Client: The target is a Fido domain-containing protein from Methanosarcinales.

Target sequence: MDGLIREVAESRMQPIVTAAFLHHRFVEIHPFTDGNGRVARLLANLYLIANDYPPVVIRTEDRGKYYKCLRSADAGDPVPFAGFIVKSVDESLTLYISIFGGADELVPLKKLVKWVPYSQEYLSLLARRGALDAVKIGSVWHSSRRAVERYVERLRG

Starting binder: HLTKKEKKRRKKIEKLMRLIARVAKKQMELIRLLAPKFTPKDKEFVKKILYNIIRTLQNMVDFGGDDVERYKELIEEAKDLLRDLGFDPVVN

In silico complex, binder last:
Amino acid sequence: MDGLIREVAESRMQPIVTAAFLHHRFVEIHPFTDGNGRVARLLANLYLIANDYPPVVIRTEDRGKYYKCLRSADAGDPVPFAGFIVKSVDESLTLYISIFGGADELVPLKKLVKWVPYSQEYLSLLARRGALDAVKIGSVWHSSRRAVERYVERLRG
Amino acid sequence: HLTKKEKKRRKKIEKLMRLIARVAKKQMELIRLLAPKFTPKDKEFVKKILYNIIRTLQNMVDFGGDDVERYKELIEEAKDLLRDLGFDPVVN
Repeated sequence: MDGLIREVAESRMQPIVTAAFLHHRFVEIHPFTDGNGRVARLLANLYLIANDYPPVVIRTEDRGKYYKCLRSADAGDPVPFAGFIVKSVDESLTLYISIFGGADELVPLKKLVKWVPYSQEYLSLLARRGALDAVKIGSVWHSSRRAVERYVERLRG
Repeated sequence: HLTKKEKKRRKKIEKLMRLIARVAKKQMELIRLLAPKFTPKDKEFVKKILYNIIRTLQNMVDFGGDDVERYKELIEEAKDLLRDLGFDPVVN
């Protein structure tokens, strides 16, 4: 591995790249009998959320590339896997720019509870899980009235 | 002086840097879309994001490659956004 990748990892690596490396290191350590990949994905998403990035979901059509990138990391080349995670975040940001580029006002979740039958705590859970179109600014999740109303509409069918 | 193996690694890193630059551009686009509604607390948080973007892009400029001028343009964009939010664009 090149010195630049190590230097980035050691000094102040970009958080998305850090999430990818943490994910791979967990899978490589293999601390559990079963479910190591699932736990690694959860930890990477928790790290992304803690650093104010949206969580990523690996689509069924992307599973082959996901595992191919992990095998390259196992063989000592983690760059393709970092790229896979960065691209997944890029796609999530594209979605949020499309959603929030419209007329809807972005407000803290506490101001949205009057439009839906949910608590602020539940809206926060939905935002953390990527089920609600939301963005974390500082320590506070923000979304729009339209986004929460769309979520409620989806459930009612 | 670079070996064939080192040239291949360098090309993979440059591809990763282009993806990171694309993410940085989208982060700034989202910040600009949301900026009219920022509280002072939001501005302080976004300041930290923009400083990280500048630091990351500067490391990528220092690495070199075909896209250095694009990374410099993005650094200037991030600095302009910091100024628009009322902050000093100098990063320590």

Consultant: All structures and binding outcomes here are predictions, with no measured affinities behind them.

Client: What happens with Leu19→Tyr and Ile20→Val in the binder?

Consultant: The pair gives a predicted loss against the starting design, which remains the incumbent. Both residues sit in the binder's first helix, where Leu19 rests against the target's Gly83 and Val86, and Ile20 also meets Val86. The mutant cannot be placed reliably on the target. A tyrosine ring may be too bulky for that spot, and valine offers less hydrophobic surface than isoleucine, but their effects cannot be separated.

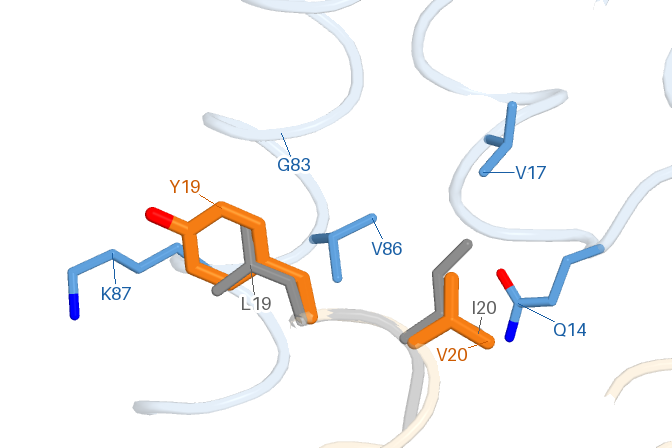
Leu19→Tyr and Ile20→Val near target Gly83 and Val86, with old side chains gray, new ones orange and target residues blue. These views use one predicted model apiece and draw its polar contacts as dashes; some don't hold up in repeat predictions, and the text doesn't count them.

Client: How about Gln27→Thr with Phe45→Tyr?

Consultant: This is predicted to be neutral, so neither change is kept. In the first helix, Thr27 preserves glutamine's contact with target Tyr53 and adds a hydrogen bond to it. In the second, Phe45 lay against target Gly138, whereas Tyr45 hydrogen-bonds to the backbone of target Asp52. The binder also shifts, and its Arg22 loses packing against target Asp90, which may offset the new bonds.

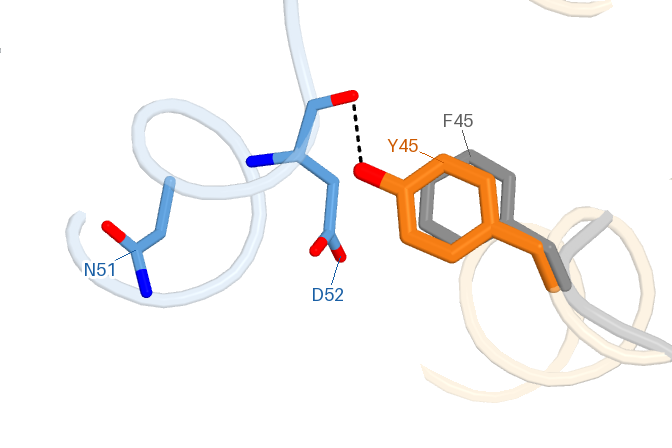
Phe45→Tyr beside target Asn51 and Asp52, with the old binder overlaid on the new pose.

Client: And Leu30→Phe on its own?

Consultant: It is predicted to be deleterious. Leu30, in the first helix, nestles against target Ile97, and with phenylalanine there no dependable binding arrangement emerges. Both side chains are hydrophobic, so I infer that shape matters and that a broad, rigid ring fits less well than leucine.

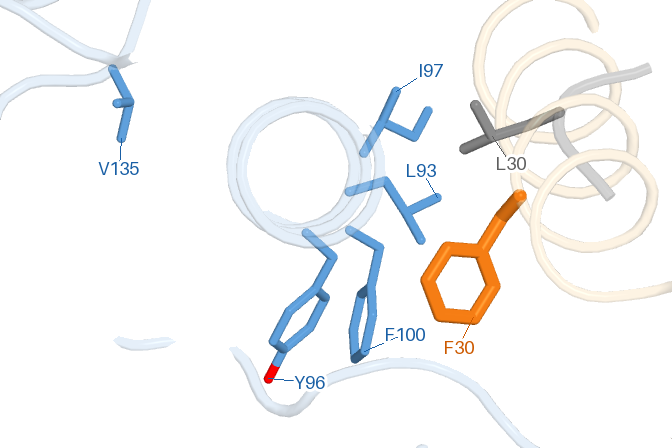
Leu30→Phe among target Leu93, Tyr96, Ile97 and Phe100.

Client: What do Arg10→Ala and Leu16→Pro do?

Consultant: They bring a predicted loss. Both are in the first helix: Arg10 has no consistent target contact, while Leu16 covers the target's Val79 and Ala82. The mutant's position on the target is uncertain. Proline is the likelier culprit, since it removes leucine's reach and lacks the backbone NH that a helix uses for hydrogen bonding, though the pairing leaves that unproven.

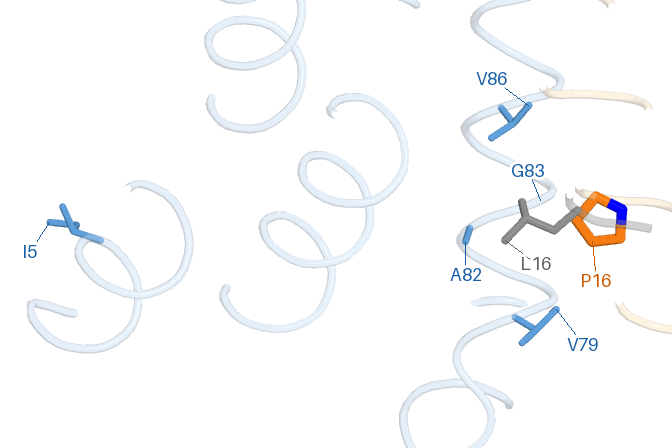
Leu16→Pro near target Val79, Ala82 and Val86.

Client: What about Leu30→Glu together with Phe45→Ser?

Consultant: A predicted loss is the result. Leu30 had been touching target Ile97 and Phe45 target Gly138, and the mutant finds no convincing placement. Glutamate would bring a charge to a greasy surface, where shedding water is costly, and serine gives up the aromatic ring. Either could be responsible.

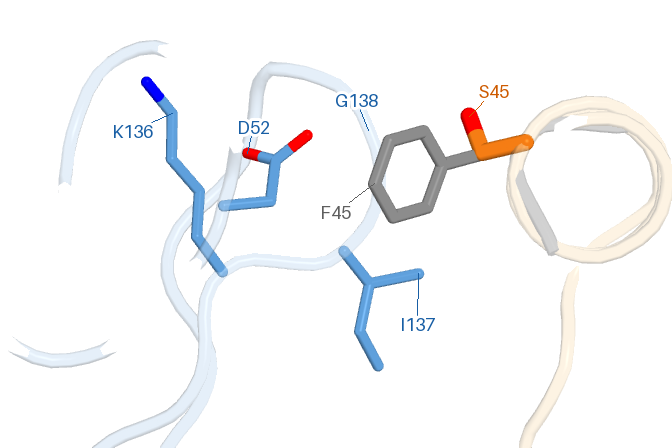
Phe45→Ser near target Lys136, Ile137 and Gly138.

Client: How does the mutant with Arg9→Lys and Leu34→Gly fare?

Consultant: It is predicted to be deleterious. Arg9, early in the first helix, has no lasting hold on the target, and lysine preserves its charge. Leu34, at the far end, touches target Leu106. Glycine removes that side chain and loosens helices, which plausibly explains why the complex cannot be modelled with confidence, although the lysine may contribute.

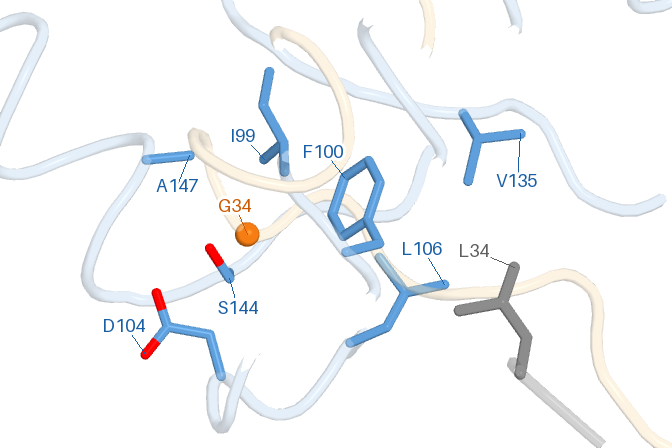
Leu34→Gly near target Phe100 and Leu106.

Client: What does Gln27→Arg do?

Consultant: It yields a predicted gain, and this mutant becomes the incumbent. Glutamine simply leaned against target Tyr53. Arginine keeps that contact, hydrogen-bonds to Tyr53 and to the backbone of target Asp52, and also reaches target Leu93. Its long aliphatic stem and hydrogen-donating tip seem well matched to a site that mixes hydrophobic surface with acceptors. As the only change, it earns the credit.

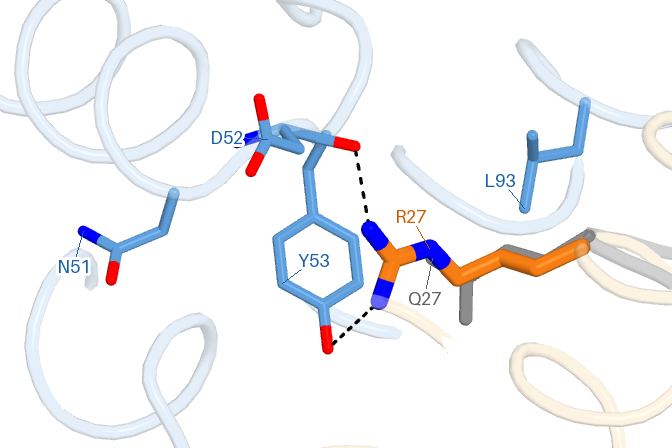
Gln27→Arg with target Asp52, Tyr53 and Leu93.

Client: What about Leu19→Lys and Asn59→Lys?

Consultant: The predicted loss is large, and both are dropped. Leu19 had been lying against the target's Gly83 and Val86, while Asn59, in the second helix, had no regular partner. No trustworthy complex emerges for the mutant. A charge at position 19 probably suits that nonpolar patch poorly, but the lysine at 59 could share the blame.

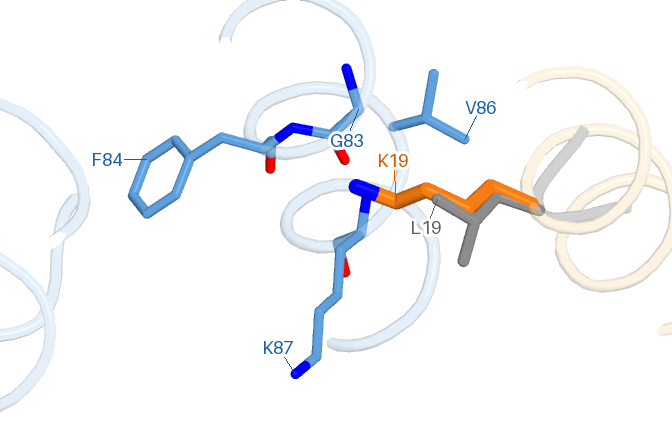
Leu19→Lys near target Gly83, Val86 and Lys87.

Client: And Glu29→Met with Thr56→Ser?

Consultant: Together they give a large predicted gain, making this the incumbent. Glu29, in the first helix, touched target Ile97. Methionine keeps that and extends to the target's Asp133, Ala134 and Val135. Binder Lys25 now forms a salt bridge with Asp133 and a hydrogen bond to the backbone of target Gly130. In the second helix, Ser56 only grazes target Gln14, which threonine had contacted more fully, and the binder's Asp42 and Phe45 let go of the target's Ile137 and Gly138.

I suspect that replacing an acid with a flexible hydrophobic chain lets the helix settle beside the negative Asp133. Without a separate mutant, though, neither change can take sole credit.

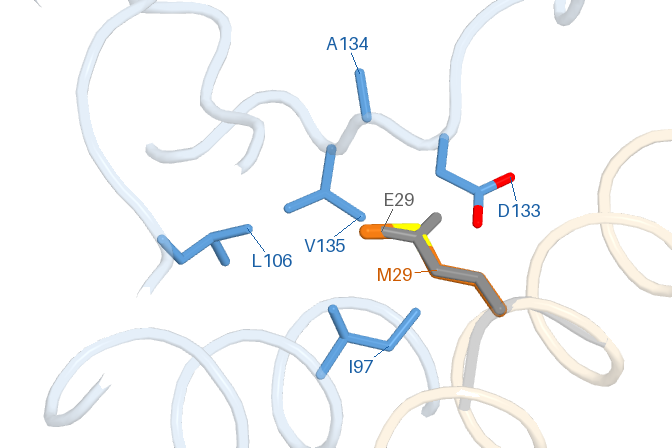
Glu29→Met near target Ile97, Asp133, Ala134 and Val135, with the old binder overlaid on the new pose.

Client: What comes of Leu19→Trp and Lys26→Leu?

Consultant: They are predicted to be strongly deleterious. Lys26, midway along the first helix, lays its stem against the target's Asp90, Leu93 and Ile97, while its tip forms a salt bridge with Asp90 and a hydrogen bond to target Thr94. Leucine can make neither polar interaction. Tryptophan, meanwhile, may crowd the target's Gly83 and Val86, where Leu19 fitted. The mutant's binding mode is unresolved, so both explanations are inferences.

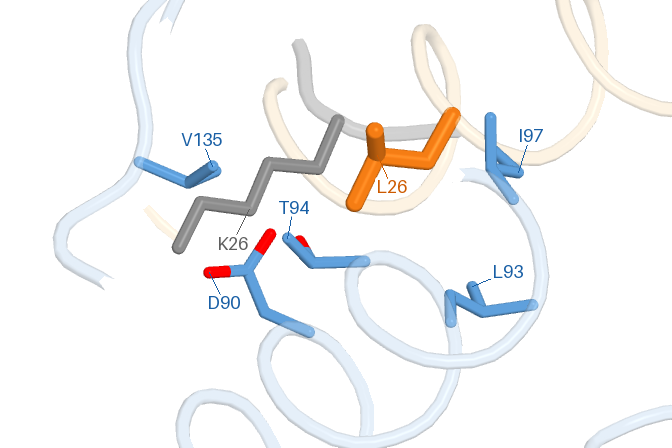
Lys26→Leu near target Asp90, Leu93, Thr94 and Ile97.

Client: How about Arg27→Ile and Leu30→Ile?

Consultant: This mutant shows a large predicted loss. Isoleucine cannot reproduce Arg27's hydrogen bonds to the target's Asp52 and Tyr53. Leu30 by now sits against the target's Tyr96, Ile97 and Phe100, and isoleucine, which branches closer to the backbone, may fill that space differently. With no reliable placement for the mutant, I cannot apportion the damage.

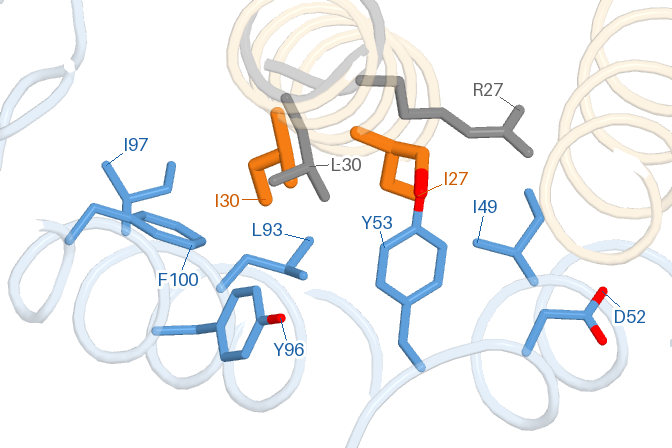
Arg27→Ile and Leu30→Ile near target Asp52, Tyr53, Tyr96, Ile97 and Phe100.

Client: What about Arg22→Lys alone?

Consultant: It is predicted to be neutral, and the incumbent keeps arginine. Arg22, in the first helix, forms a salt bridge with target Asp90, which lysine merely brushes. That bridge appears dispensable, perhaps because the positive charge remains and binder Lys26 already pairs with the same aspartate.

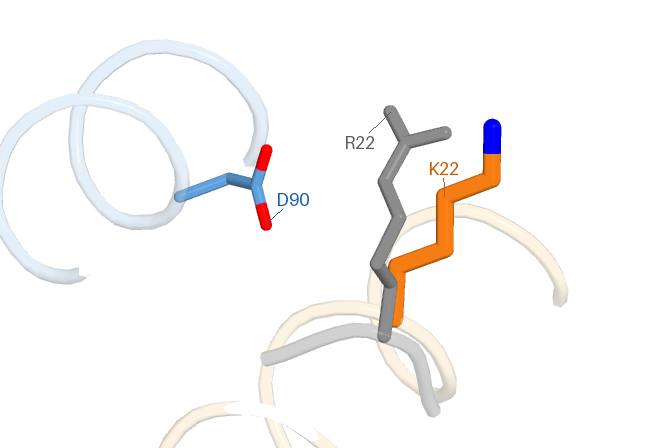
Arg22→Lys beside target Asp90.

Client: And Ile20→Val with Val23→Tyr?

Consultant: There is a large predicted loss. Val20 retains isoleucine's contacts with the target's Gln14 and Val86. Val23, however, was tucked among the target's Tyr53, Val89, Asp90 and Leu93, whereas tyrosine lies against Val86, Lys87 and Asp90. The binder moves: its Leu16 trades target Val79 for Val17, and its Lys25 loses target Asp133. A new salt bridge from binder Arg27 to target Asp90 and a contact from binder Met29 to target Gly130 do not compensate. The ring is probably too big for valine's niche, though Val20 is not cleared, having also appeared in an earlier losing pair.

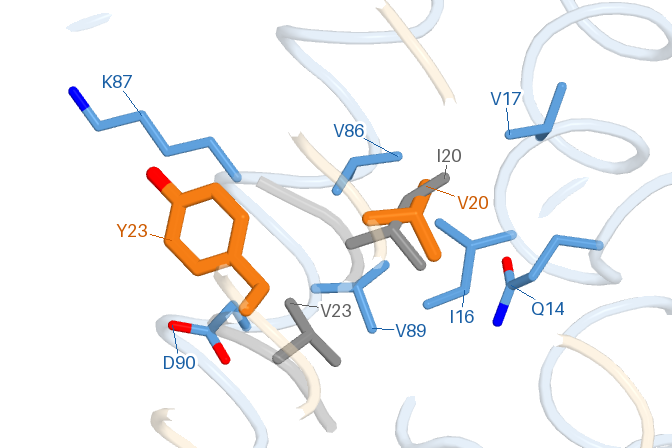
Ile20→Val and Val23→Tyr near target Gln14, Val86, Lys87, Val89 and Asp90.

Client: What happens with Ile13→Tyr and Met60→Leu?

Consultant: The pair is predicted to be beneficial and is carried forward as the incumbent. Neither original residue touched the target consistently. Tyr13, in the first helix, now lies against the target's Asp2, Leu4 and Val79 and hydrogen-bonds to Asp2, a natural role for a ring with a polar tip. Leu60, in the second helix, only skims target Gln14, but binder Ser56 gains hydrogen bonds to that glutamine, and binder Lys12 gains contact with target Val79. Tyrosine offers the more direct explanation, yet leucine may help seat the second helix.

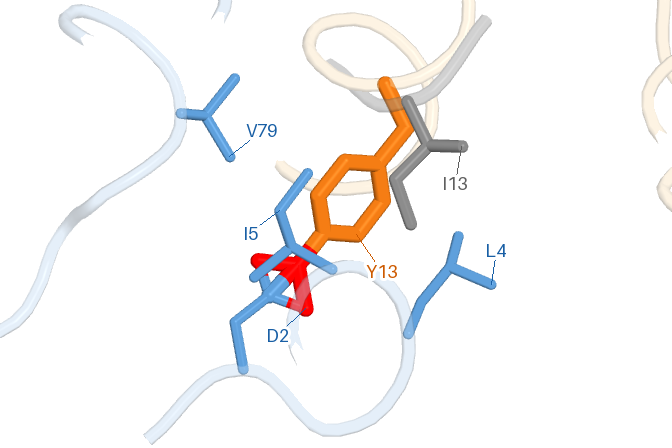
Ile13→Tyr with target Asp2, Leu4 and Val79.

Client: What about Arg9→Gln?

Consultant: This is predicted to be neutral, so the incumbent stands. Arg9 made only a glancing contact with target Asp2. Glutamine touches target Met1 and hydrogen-bonds to target Asp77, and binder Leu16 picks up target Val86. However, binder Tyr13 loses its hold on the target's Asp2 and Val79, so the exchanges seem to cancel.

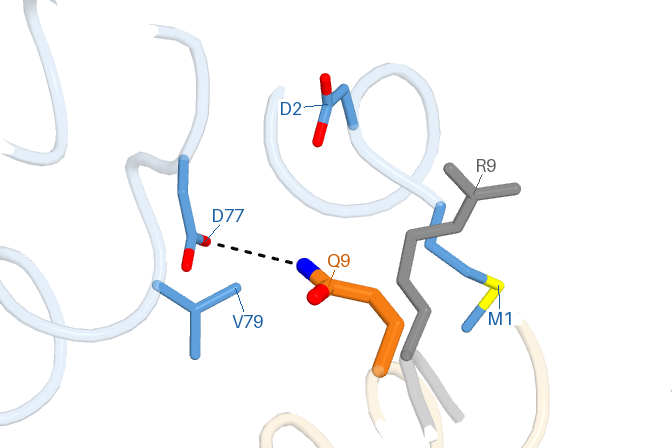
Arg9→Gln near target Met1, Asp2, Asp77 and Val79.

Client: Which design is best overall?

Consultant: It is the one carrying Ile13→Tyr, Gln27→Arg, Glu29→Met, Thr56→Ser and Met60→Leu. It shows a large predicted gain over the start, and its interface is modelled with confidence.

Final binder: HLTKKEKKRRKKYEKLMRLIARVAKKRMMLIRLLAPKFTPKDKEFVKKILYNIIRSLQNLVDFGGDDVERYKELIEEAKDLLRDLGFDPVVN

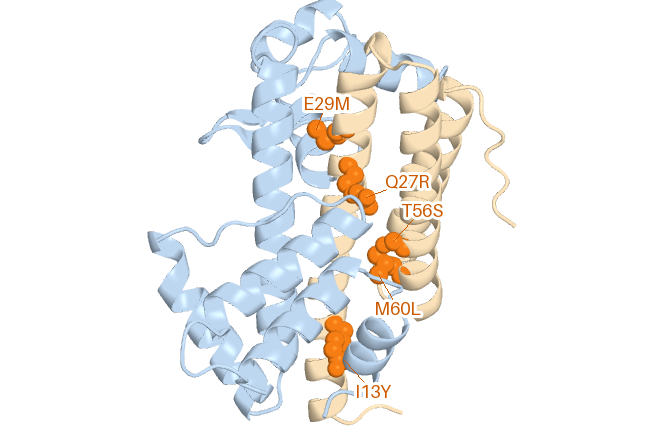
The final complex, with the target pale blue, the binder pale orange and side chains that differ from the start as orange spheres.

Client: So what does this target want from a binder?

Consultant: The predictions favor a long helix with a closely fitted hydrophobic face. On the binder, that means Leu16, Leu19, Ile20 and a small Val23 along the target's surface from Ala82 to Leu93, then Met29, Leu30, Leu33 and Leu34 around the target's Ile97 and Phe100. Tyr13 extends that face toward the target's Asp2 and Leu4.

Alongside it, they favor long, positive binder side chains: Arg27 for hydrogen bonds to target Tyr53 and the Asp52 backbone, Lys26 for target Asp90 and Thr94, Lys25 for target Asp133, and Lys12 for target Asp77. The second helix adds polar contacts from Ser56 and Asn59 to target Gln14. Binder positions 9 and 22 tolerate glutamine and lysine, respectively.

The predictions argue against rings at binder positions 19, 23 and 30, charges at 19, 29 or 30, proline at 16, glycine at 34, and purely hydrophobic residues at 26 or 27. Only the warning about phenylalanine at 30 rests on an isolated change; the others are inferred from paired changes.